# Side-chain replacements in a minibinder against a Streptomyces kinase

The target is a serine/threonine protein kinase from Streptomyces, and the sequence here may be just one of its domains. The site of interest spans several strands, nearby loops and a short helical stretch, mixing small, aromatic and charged residues.

Target sequence: MAKGDVPSAFLGSWSTTISNASGNNTRSLVIKQGRIGDDVLILVADGPTASGSYHCVFTAPLDAVSSDGGRLKLGPSTVTSGVPMSSCAPGSTSTLTLEGDDALRRVNSEDGEGLTYTR

Starting binder, 68 residues: MSVRKVRYNENLSEEELLEIIKEKFKENGMKVEEGENPREIRISSEGDIYDKLEPLEDEGKIIVLIID

In silico complex, binder last:
Amino acid sequence: MAKGDVPSAFLGSWSTTISNASGNNTRSLVIKQGRIGDDVLILVADGPTASGSYHCVFTAPLDAVSSDGGRLKLGPSTVTSGVPMSSCAPGSTSTLTLEGDDALRRVNSEDGEGLTYTR
Amino acid sequence: MSVRKVRYNENLSEEELLEIIKEKFKENGMKVEEGENPREIRISSEGDIYDKLEPLEDEGKIIVLIID
């Protein structure tokens, strides 16, 4: 097993759906093993736009792990792919918190907005 | 509560965009704030306003951003 700083409970694929006036928007989140400073989060966002659809891929680095292993701090994200690229914008620092075995709460540190992902 | 962030075309000033938005959304609980980055504003409202922003996006005046 590769060594890294991400507690094993975070690893894997997580998802959620946001329903709004435009339709269903999906968020697929993968957390992979790495050390502090490595990109450990990959988020794929898909959904409808006025004239079609968007597809954005974001990555974010691991900044910190809490002493009890239940919370991660992520640095600002990068847009690694986008169709169209102009619709995709990087996010600020965020935190990940495990809520039991099957729920993952991600909160944007700047505005306090968040989503709960499940597996 | 719905929050949308938009980037506006450089041929529009923030004031021009806000005036357009106010006219289209007057008295509907819309709140508009400066964004963190140049040419970005944040729009919040009790209901989703994407269909009101859609014409401006179609005209190339704004981009409704997908933010991580």
């Amino acid at each position: 097993m590769a060594k890294g700083d991400v507690p094993s409970a975070f690893l894997g694929s997580w998802s959620t759906t946001i329903s709004n006036a435009s339709g269903n928007n999906t968020r697929s989140l993968v957390i992979k093993q790495g050390r502090i400073g490595d990109d450990v989060l990959i988020l794929v966002a898909d959904g409808p736009t006025a004239s079609g659809s968007y597809h954005c891929v974001f990555t974010a680095p691991l900044d910190a792990v809490s002493s009890d292993g239940g919370r991660l701090k992520l640095g600002p994200s990068t847009v690694t792919s986008g169709v169209p690229m102009s619709s995709c914008a990087p996010g600020s620092t965020s935190t990940l918190t495990l809520e039991g075995d099957d729920a993952l709460r991600r909160v944007n540190s700047e505005d306090g907005e968040g989503l709960t992902y499940t597996r | 509560m719905s929050v949308r962030k938009v980037r506006y075309n450089e041929n529009l000033s923030e004031e021009e965009l806000l005036e357009i938005i106010k006219e289209k959304f007057k008295e509907n609980g819309m709140k508009v704030e400066e964004g963190e980055n140049p040419r970005e504003i944040r729009i919040s409202s009790e209901g989703d306003i994407y269909d009101k922003l859609e014409p401006l996006e179609d005209e190339g005046k704004i981009i409704v951003l997908i933010i991580d």

Every structure and binding outcome below is a computed prediction, presumably reasonable but never measured. Each variant is made from the best design so far, the incumbent, and compared with it. Replacements are always in the binder, and target residues are labelled as such. The first incumbent is the starting design, which has no reliably predicted position on the target.

## D48E and I66L

Suppose someone swaps in D48E and I66L. Would that be an upgrade for binding? No, a predicted downgrade. Both loop replacements are conservative, lengthening an acid and moving a hydrophobic branch. Neither design docks reliably, so contacts cannot explain the result.

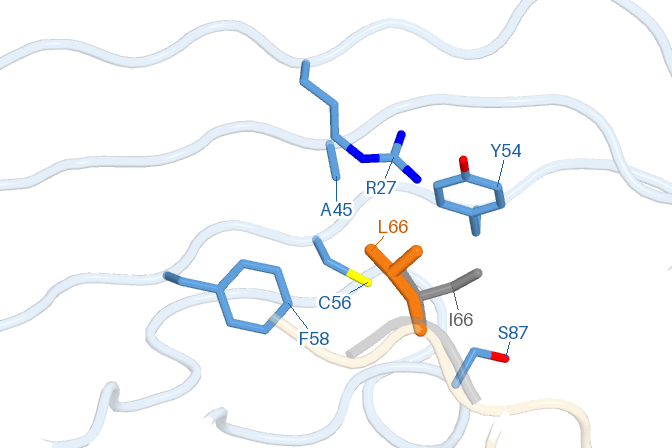
I66L near target Y54, C56 and F58, with the old side chain gray, the new one orange and target residues blue. Only one of the repeated predictions is pictured each time, with dashes for its possible hydrogen bonds; a bond that most other predictions lack is treated as absent in the text.

## I63Q

Does the I63Q variant bind more tightly than the incumbent? Yes, it is predicted to. A definite pose emerges, with Q63, on the fourth strand, hydrogen bonding to target S87. Isoleucine's side chain cannot make that bond, so the amide plausibly helps position the strand. I63Q is carried forward.

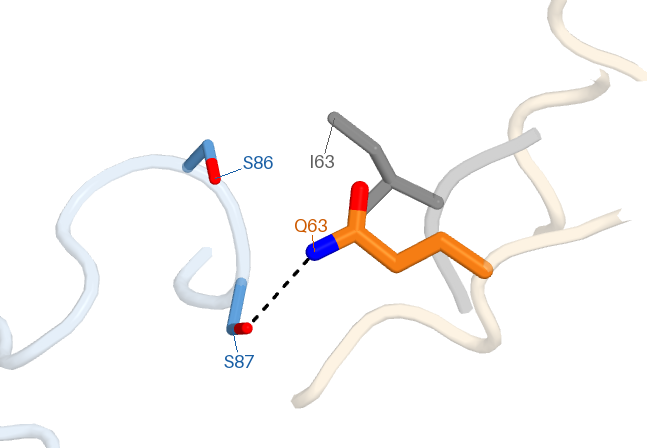
I63Q beside target S86 and S87.

## I66F

True or false: I66F would favor binding. False; it is predicted to disfavor binding strongly. Loop residue I66 rests against target Y54 and C56, while its backbone pairs with that of target S87 and A89. Phenylalanine leaves no dependable pose, perhaps because its ring is too bulky to allow this pairing.

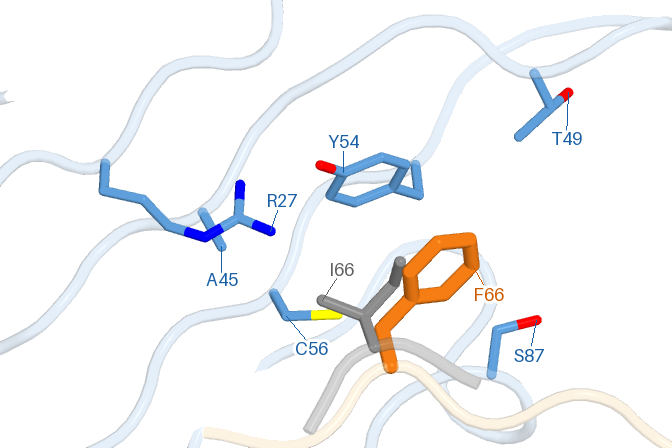
I66F near target Y54, C56 and S87.

## E57H

Would swapping in E57H be an upgrade? No, a computed downgrade. E57, on the second helix, lies against target A50, and with histidine the binder's placement becomes uncertain. A flexible glutamate may fit along this target loop better than a ring does.

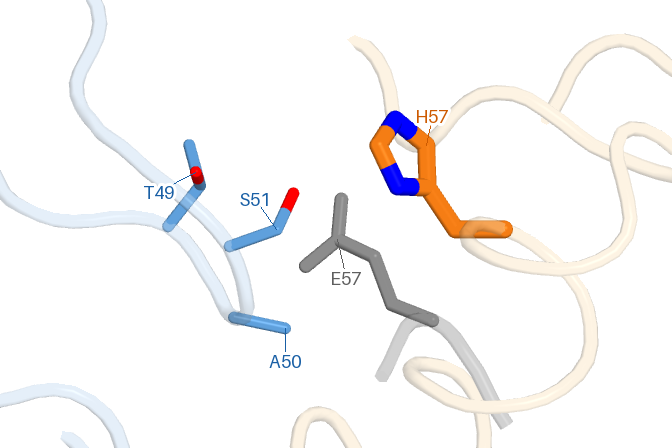
E57H beside target T49, A50 and S51.

## D58F and I66N

Does the variant with D58F and I66N bind more tightly? No, the prediction is far weaker binding, with no settled pose. In the incumbent, helix residue D58 touches target A50, and I66 meets target Y54 and C56. A polar asparagine probably suits that patch poorly, but the bulky F58 in the binder could also be responsible.

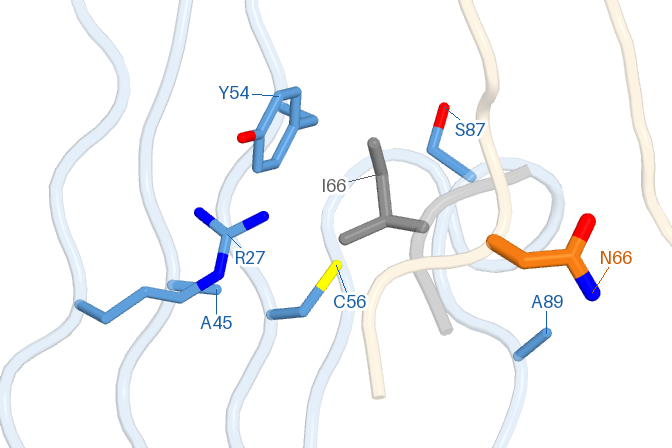
I66N near target Y54, C56, S87 and A89.

## D51Y

True or false: D51Y would favor binding. False; modelled binding suffers greatly. D51, on the second helix, sits against target A21 and hydrogen bonds to its backbone. The tyrosine variant cannot be placed reliably, which suggests that this close approach needs a compact hydrogen-bond acceptor.

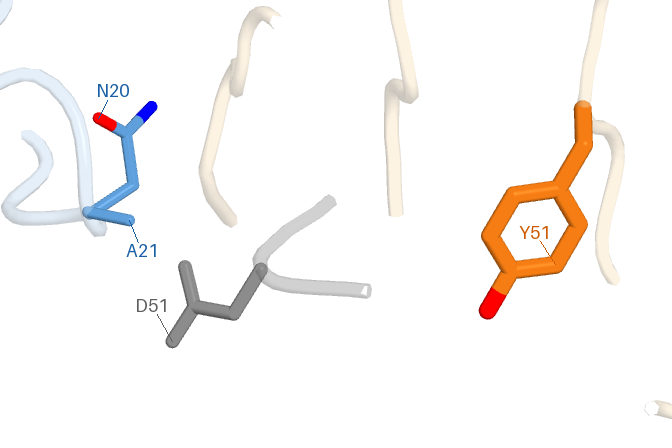
D51Y laid onto the incumbent's pose, beside target N20 and A21.

## R7S

Suppose R7S is swapped in. Is that an upgrade? No, an expected downgrade. R7 reaches from the first strand to hydrogen bond with the backbone of target S86. Serine is probably too short to span that gap, and the pose becomes uncertain.

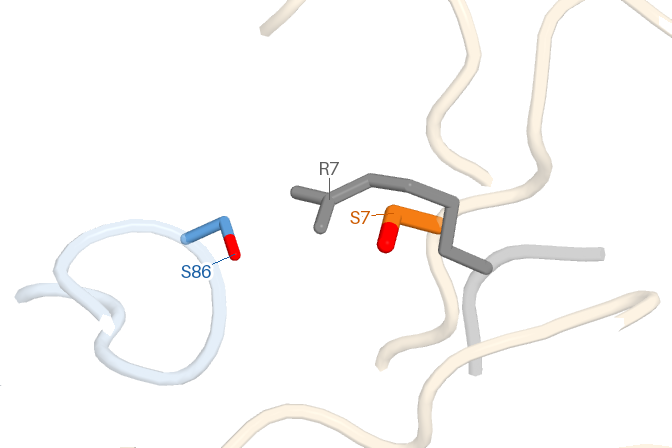
R7S near target S86.

## Q63I and I66E

Does combining Q63I and I66E tighten binding? No, it is predicted to loosen it, and no clear pose remains. The first replacement removes the amide that bonds to target S87, and the second puts a charge where isoleucine meets target Y54 and C56. Either could hurt, and this variant cannot separate them.

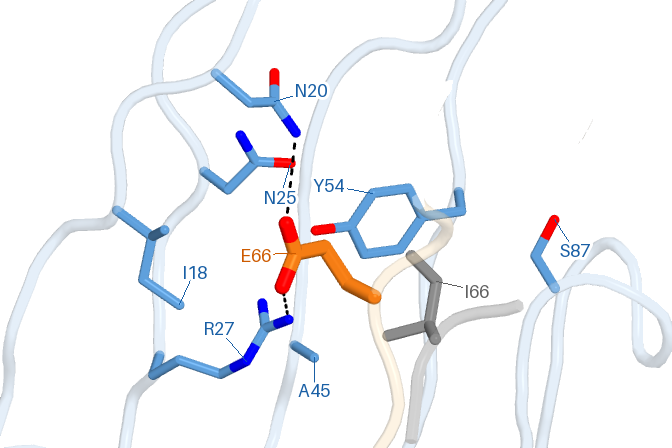
I66E near target R27, A45, Y54 and S87.

## V3R

True or false: V3R would favor binding. False; it is computed to disfavor binding. V3, on the first strand, leans on target D111, and its backbone hydrogen bonds to target E113. Arginine looks complementary to these acids, yet docking becomes unreliable. A compact fit may matter more here than charge.

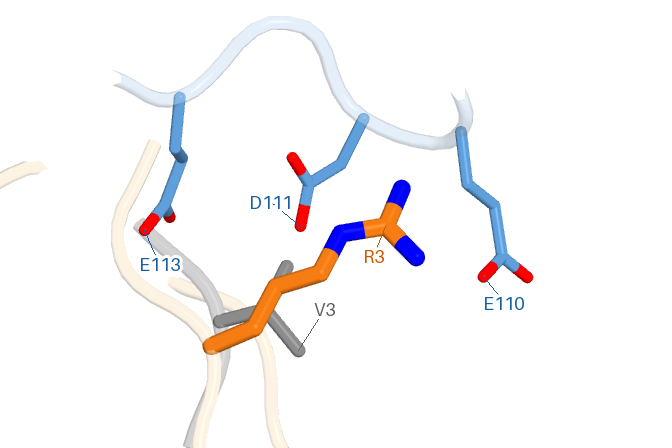
V3R beside target E110, D111 and E113.

## D68S

Would swapping in D68S be an upgrade? Yes, a predicted upgrade. The terminal D68 touches target F58, hydrogen bonds to target S77, pairs its backbone with target A89 and forms a salt bridge with target R106. Serine instead nestles against target L43 and F58 and bonds to target R106 through both backbone and side chain. Binder Q63 also gains a bond to target S86.

A small neutral residue may suit this partly hydrophobic spot well enough to outweigh the salt bridge. D68S is carried forward.

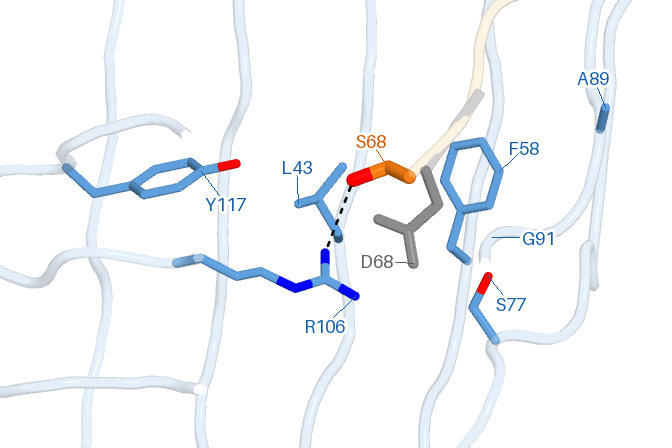
D68S among target L43, F58, S77 and R106.

## E54M

Does the E54M variant bind more tightly? No, less tightly in the prediction. E54, on the second helix, contacts both target A21 and A50. Methionine keeps only the former, and binder Y50 loses its hydrogen bond to target S22. Added hydrophobicity apparently fails to repay those losses.

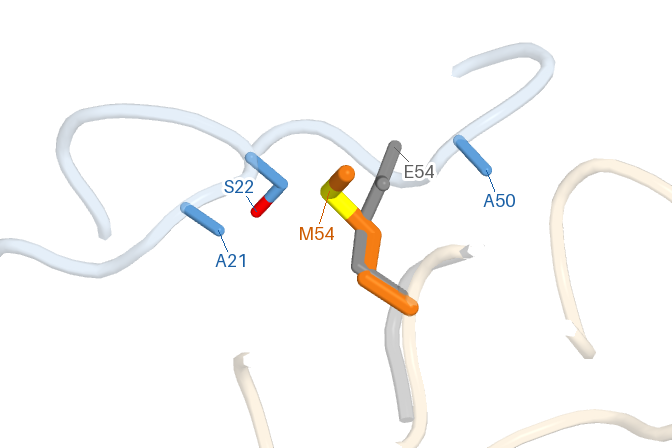
E54M near target A21, S22 and A50.

## Q63I

True or false: Q63I alone would favor binding. False; it is expected to disfavor binding. Isoleucine touches target S86 but gives up glutamine's hydrogen bonds to target S86 and S87. Although binder I67 gains contact with target A89, binder V3, R7 and Y50 lose contacts with target D111, S86 and N20, respectively. The glutamine seems to steady the wider interface.

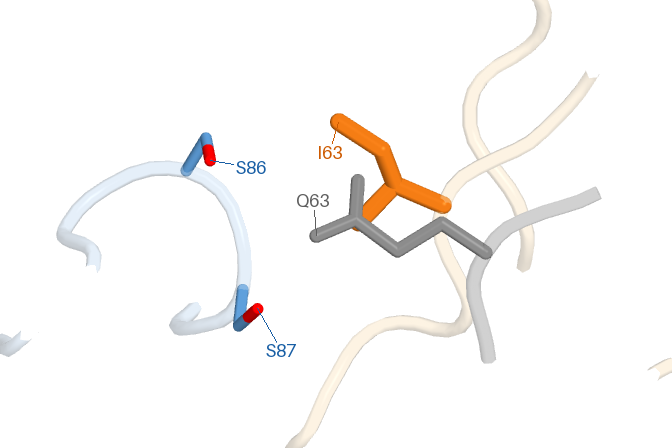
Q63I beside target S86 and S87.

## I67S

Suppose someone swaps in I67S. Is that an upgrade? Yes, a modelled upgrade. Loop residue I67 only grazes the target, whereas serine sits against target A89 and hydrogen bonds to the backbone of target P90. Binder K5 also gains a bond to that backbone, and binder M1 gains one to target G112, though Q63 loses its bond to target S86. A small hydroxyl probably lets the two loops fit more closely. I67S is carried forward.

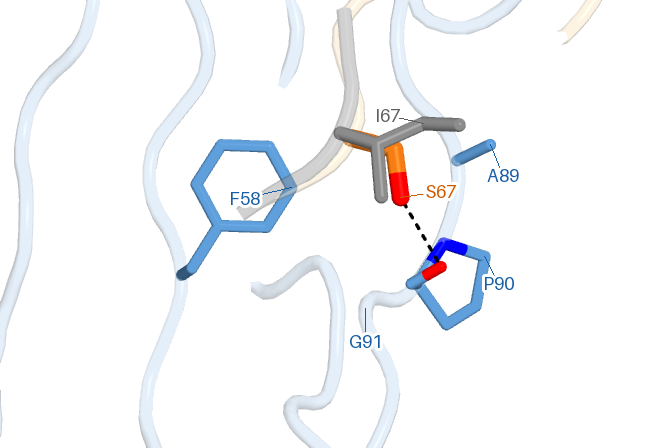
I67S beside target F58, A89, P90 and G91.

## M1A

Does the M1A variant bind more tightly? No, it is predicted to bind far less tightly, without a trustworthy pose. M1 makes a backbone-to-backbone hydrogen bond with target G112. Alanine could make that bond too, so the contacts do not explain the large loss.

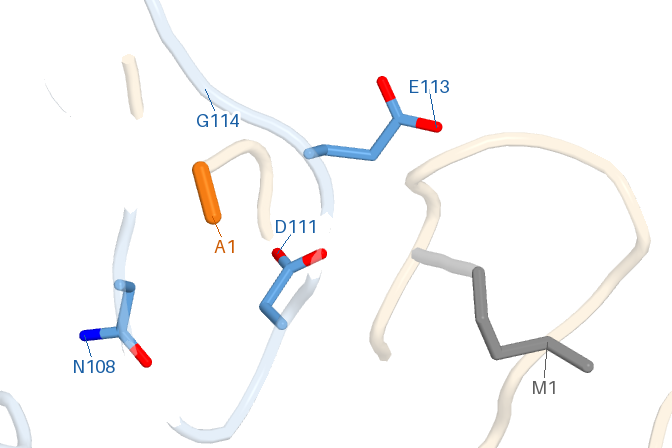
M1A laid onto the incumbent's pose, near target N108, D111, E113 and G114.

## K5L

True or false: K5L would favor binding. False; computed binding falls sharply. K5, on the first strand, hydrogen bonds to the backbone of target P90 and forms a salt bridge with target E110. Leucine can do neither and merely brushes target A89. Binder L65 gains contact with target S87, but M1 loses its bond to target G112 and E54 its contact with target A21. The missing charged amine is the likely cause.

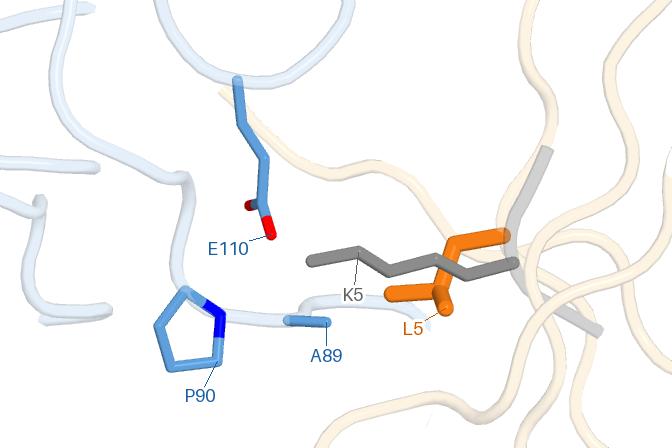
K5L near target A89, P90 and E110.

## V64I and I66V

Would swapping in V64I and I66V be an upgrade? Yes, an expected upgrade. Position 64, on the fourth strand, has no consistent target contact with either residue. V66 keeps isoleucine's contacts with target Y54, C56 and F58 and its backbone bonds to target S87 and A89. Binder Q63 now rests against target S86 and bonds to it again.

The smaller valine may let this segment seat better, but neither replacement is tested alone. Both are carried forward.

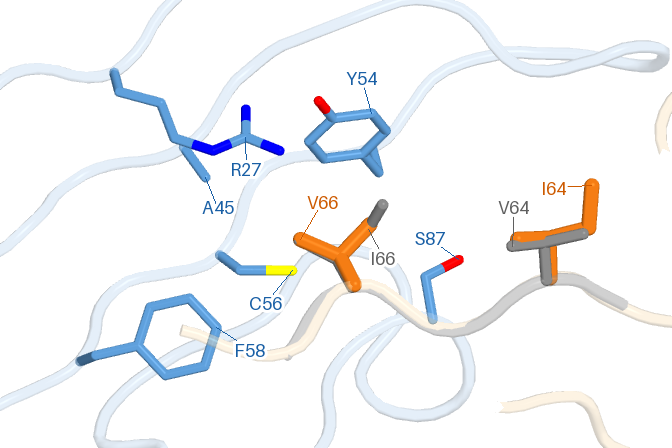
I66V and V64I, with target Y54, C56, F58 and S87.

## S67F and S68D

Does the variant with S67F and S68D bind more tightly? No, less tightly as modelled. F67 still touches target A89 but cannot keep the bond to target P90. D68 trades serine's hydrogen bonds to target R106 for a salt bridge, and adds bonds to target S77 and N108. Meanwhile, binder K5 loses its bond to target P90, and V66 parts from target F58. The result fits the earlier preference for serine at both positions, though the blame cannot be divided.

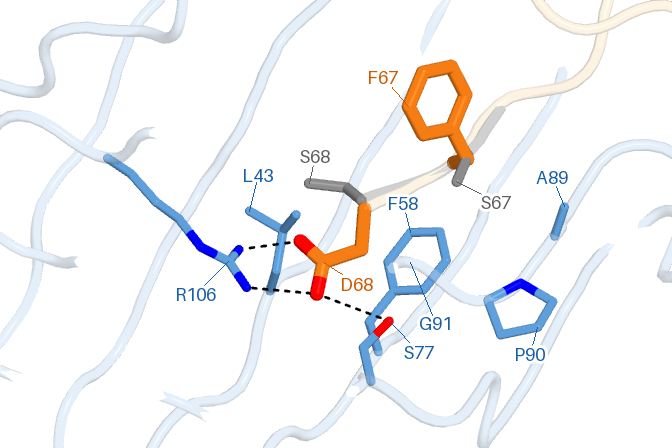
S67F and S68D among target F58, S77, A89, P90 and R106.

## E54D

True or false: E54D would favor binding. False; it is predicted to disfavor binding heavily. Aspartate keeps the charge but is one carbon shorter, and it exchanges contacts with target A21 and A50 for a hydrogen bond to target S22. Binder Y50 loses its hold on that serine, and D51 its bond to target A21. The shorter acid may unsettle its helix neighbors.

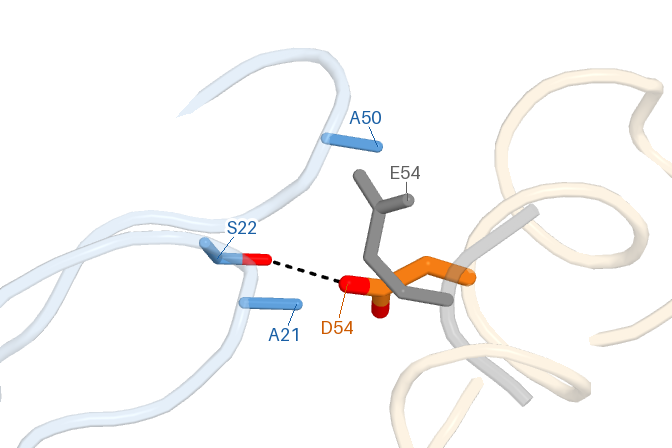
E54D near target A21, S22 and A50.

## V3K

Suppose V3K is swapped in. Would that be an upgrade? No, a large predicted downgrade. Lysine keeps valine's contact with target D111, bonds to that residue's backbone and touches target E113, while binder E54 gains a bond to target S22. However, binder K5 loses its bond to target P90, D51 leaves target A21, and binder E36 approaches the like-charged target E110. The local gains appear to come at the price of shifting the binder.

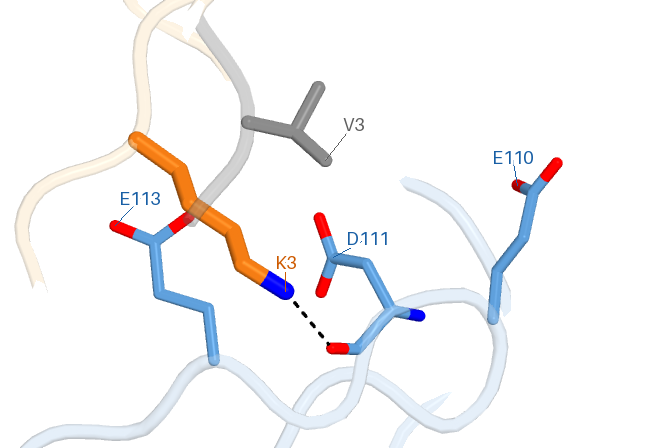
V3K beside target E110, D111 and E113.

## What this target wants from a binder

The best design carries I63Q, V64I, I66V, I67S and D68S. It is predicted to bind far better than the start, with a confidently modelled interface.

Final binder: MSVRKVRYNENLSEEELLEIIKEKFKENGMKVEEGENPREIRISSEGDIYDKLEPLEDEGKIQILVSS

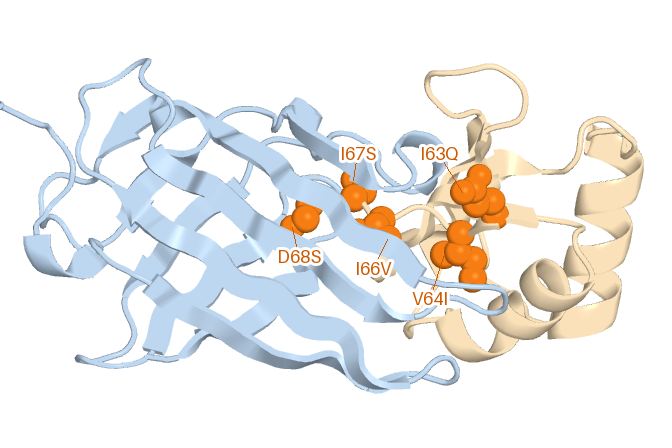
The final complex, with the target pale blue, the binder pale orange and side chains that differ from the start as orange spheres.

The predictions favor a binder tail that lies close along target residues 86 to 90. This means glutamine at 63 for the target serines, a compact branched hydrophobe at 66 against target Y54, C56 and F58, and serines at 67 and 68 to bond with target P90 and R106. Valine at 66 is supported only together with isoleucine at 64.

Near the binder's other end, they favor methionine at 1, valine at 3, and long basic side chains at 5 and 7 that reach the target backbone, with K5 and R42 pairing with target E110. On the second helix, Y50, D51, E54, E57 and D58 meet the target around its A21 and A50, and glutamate at 54 beats both a shorter acid and methionine.

The predictions argue against rings at 51, 57 and 66, long positive side chains at 3, and hydrophobic replacements at 5 and 63. They also discourage adding a local contact at the expense of hydrogen bonds elsewhere in the interface.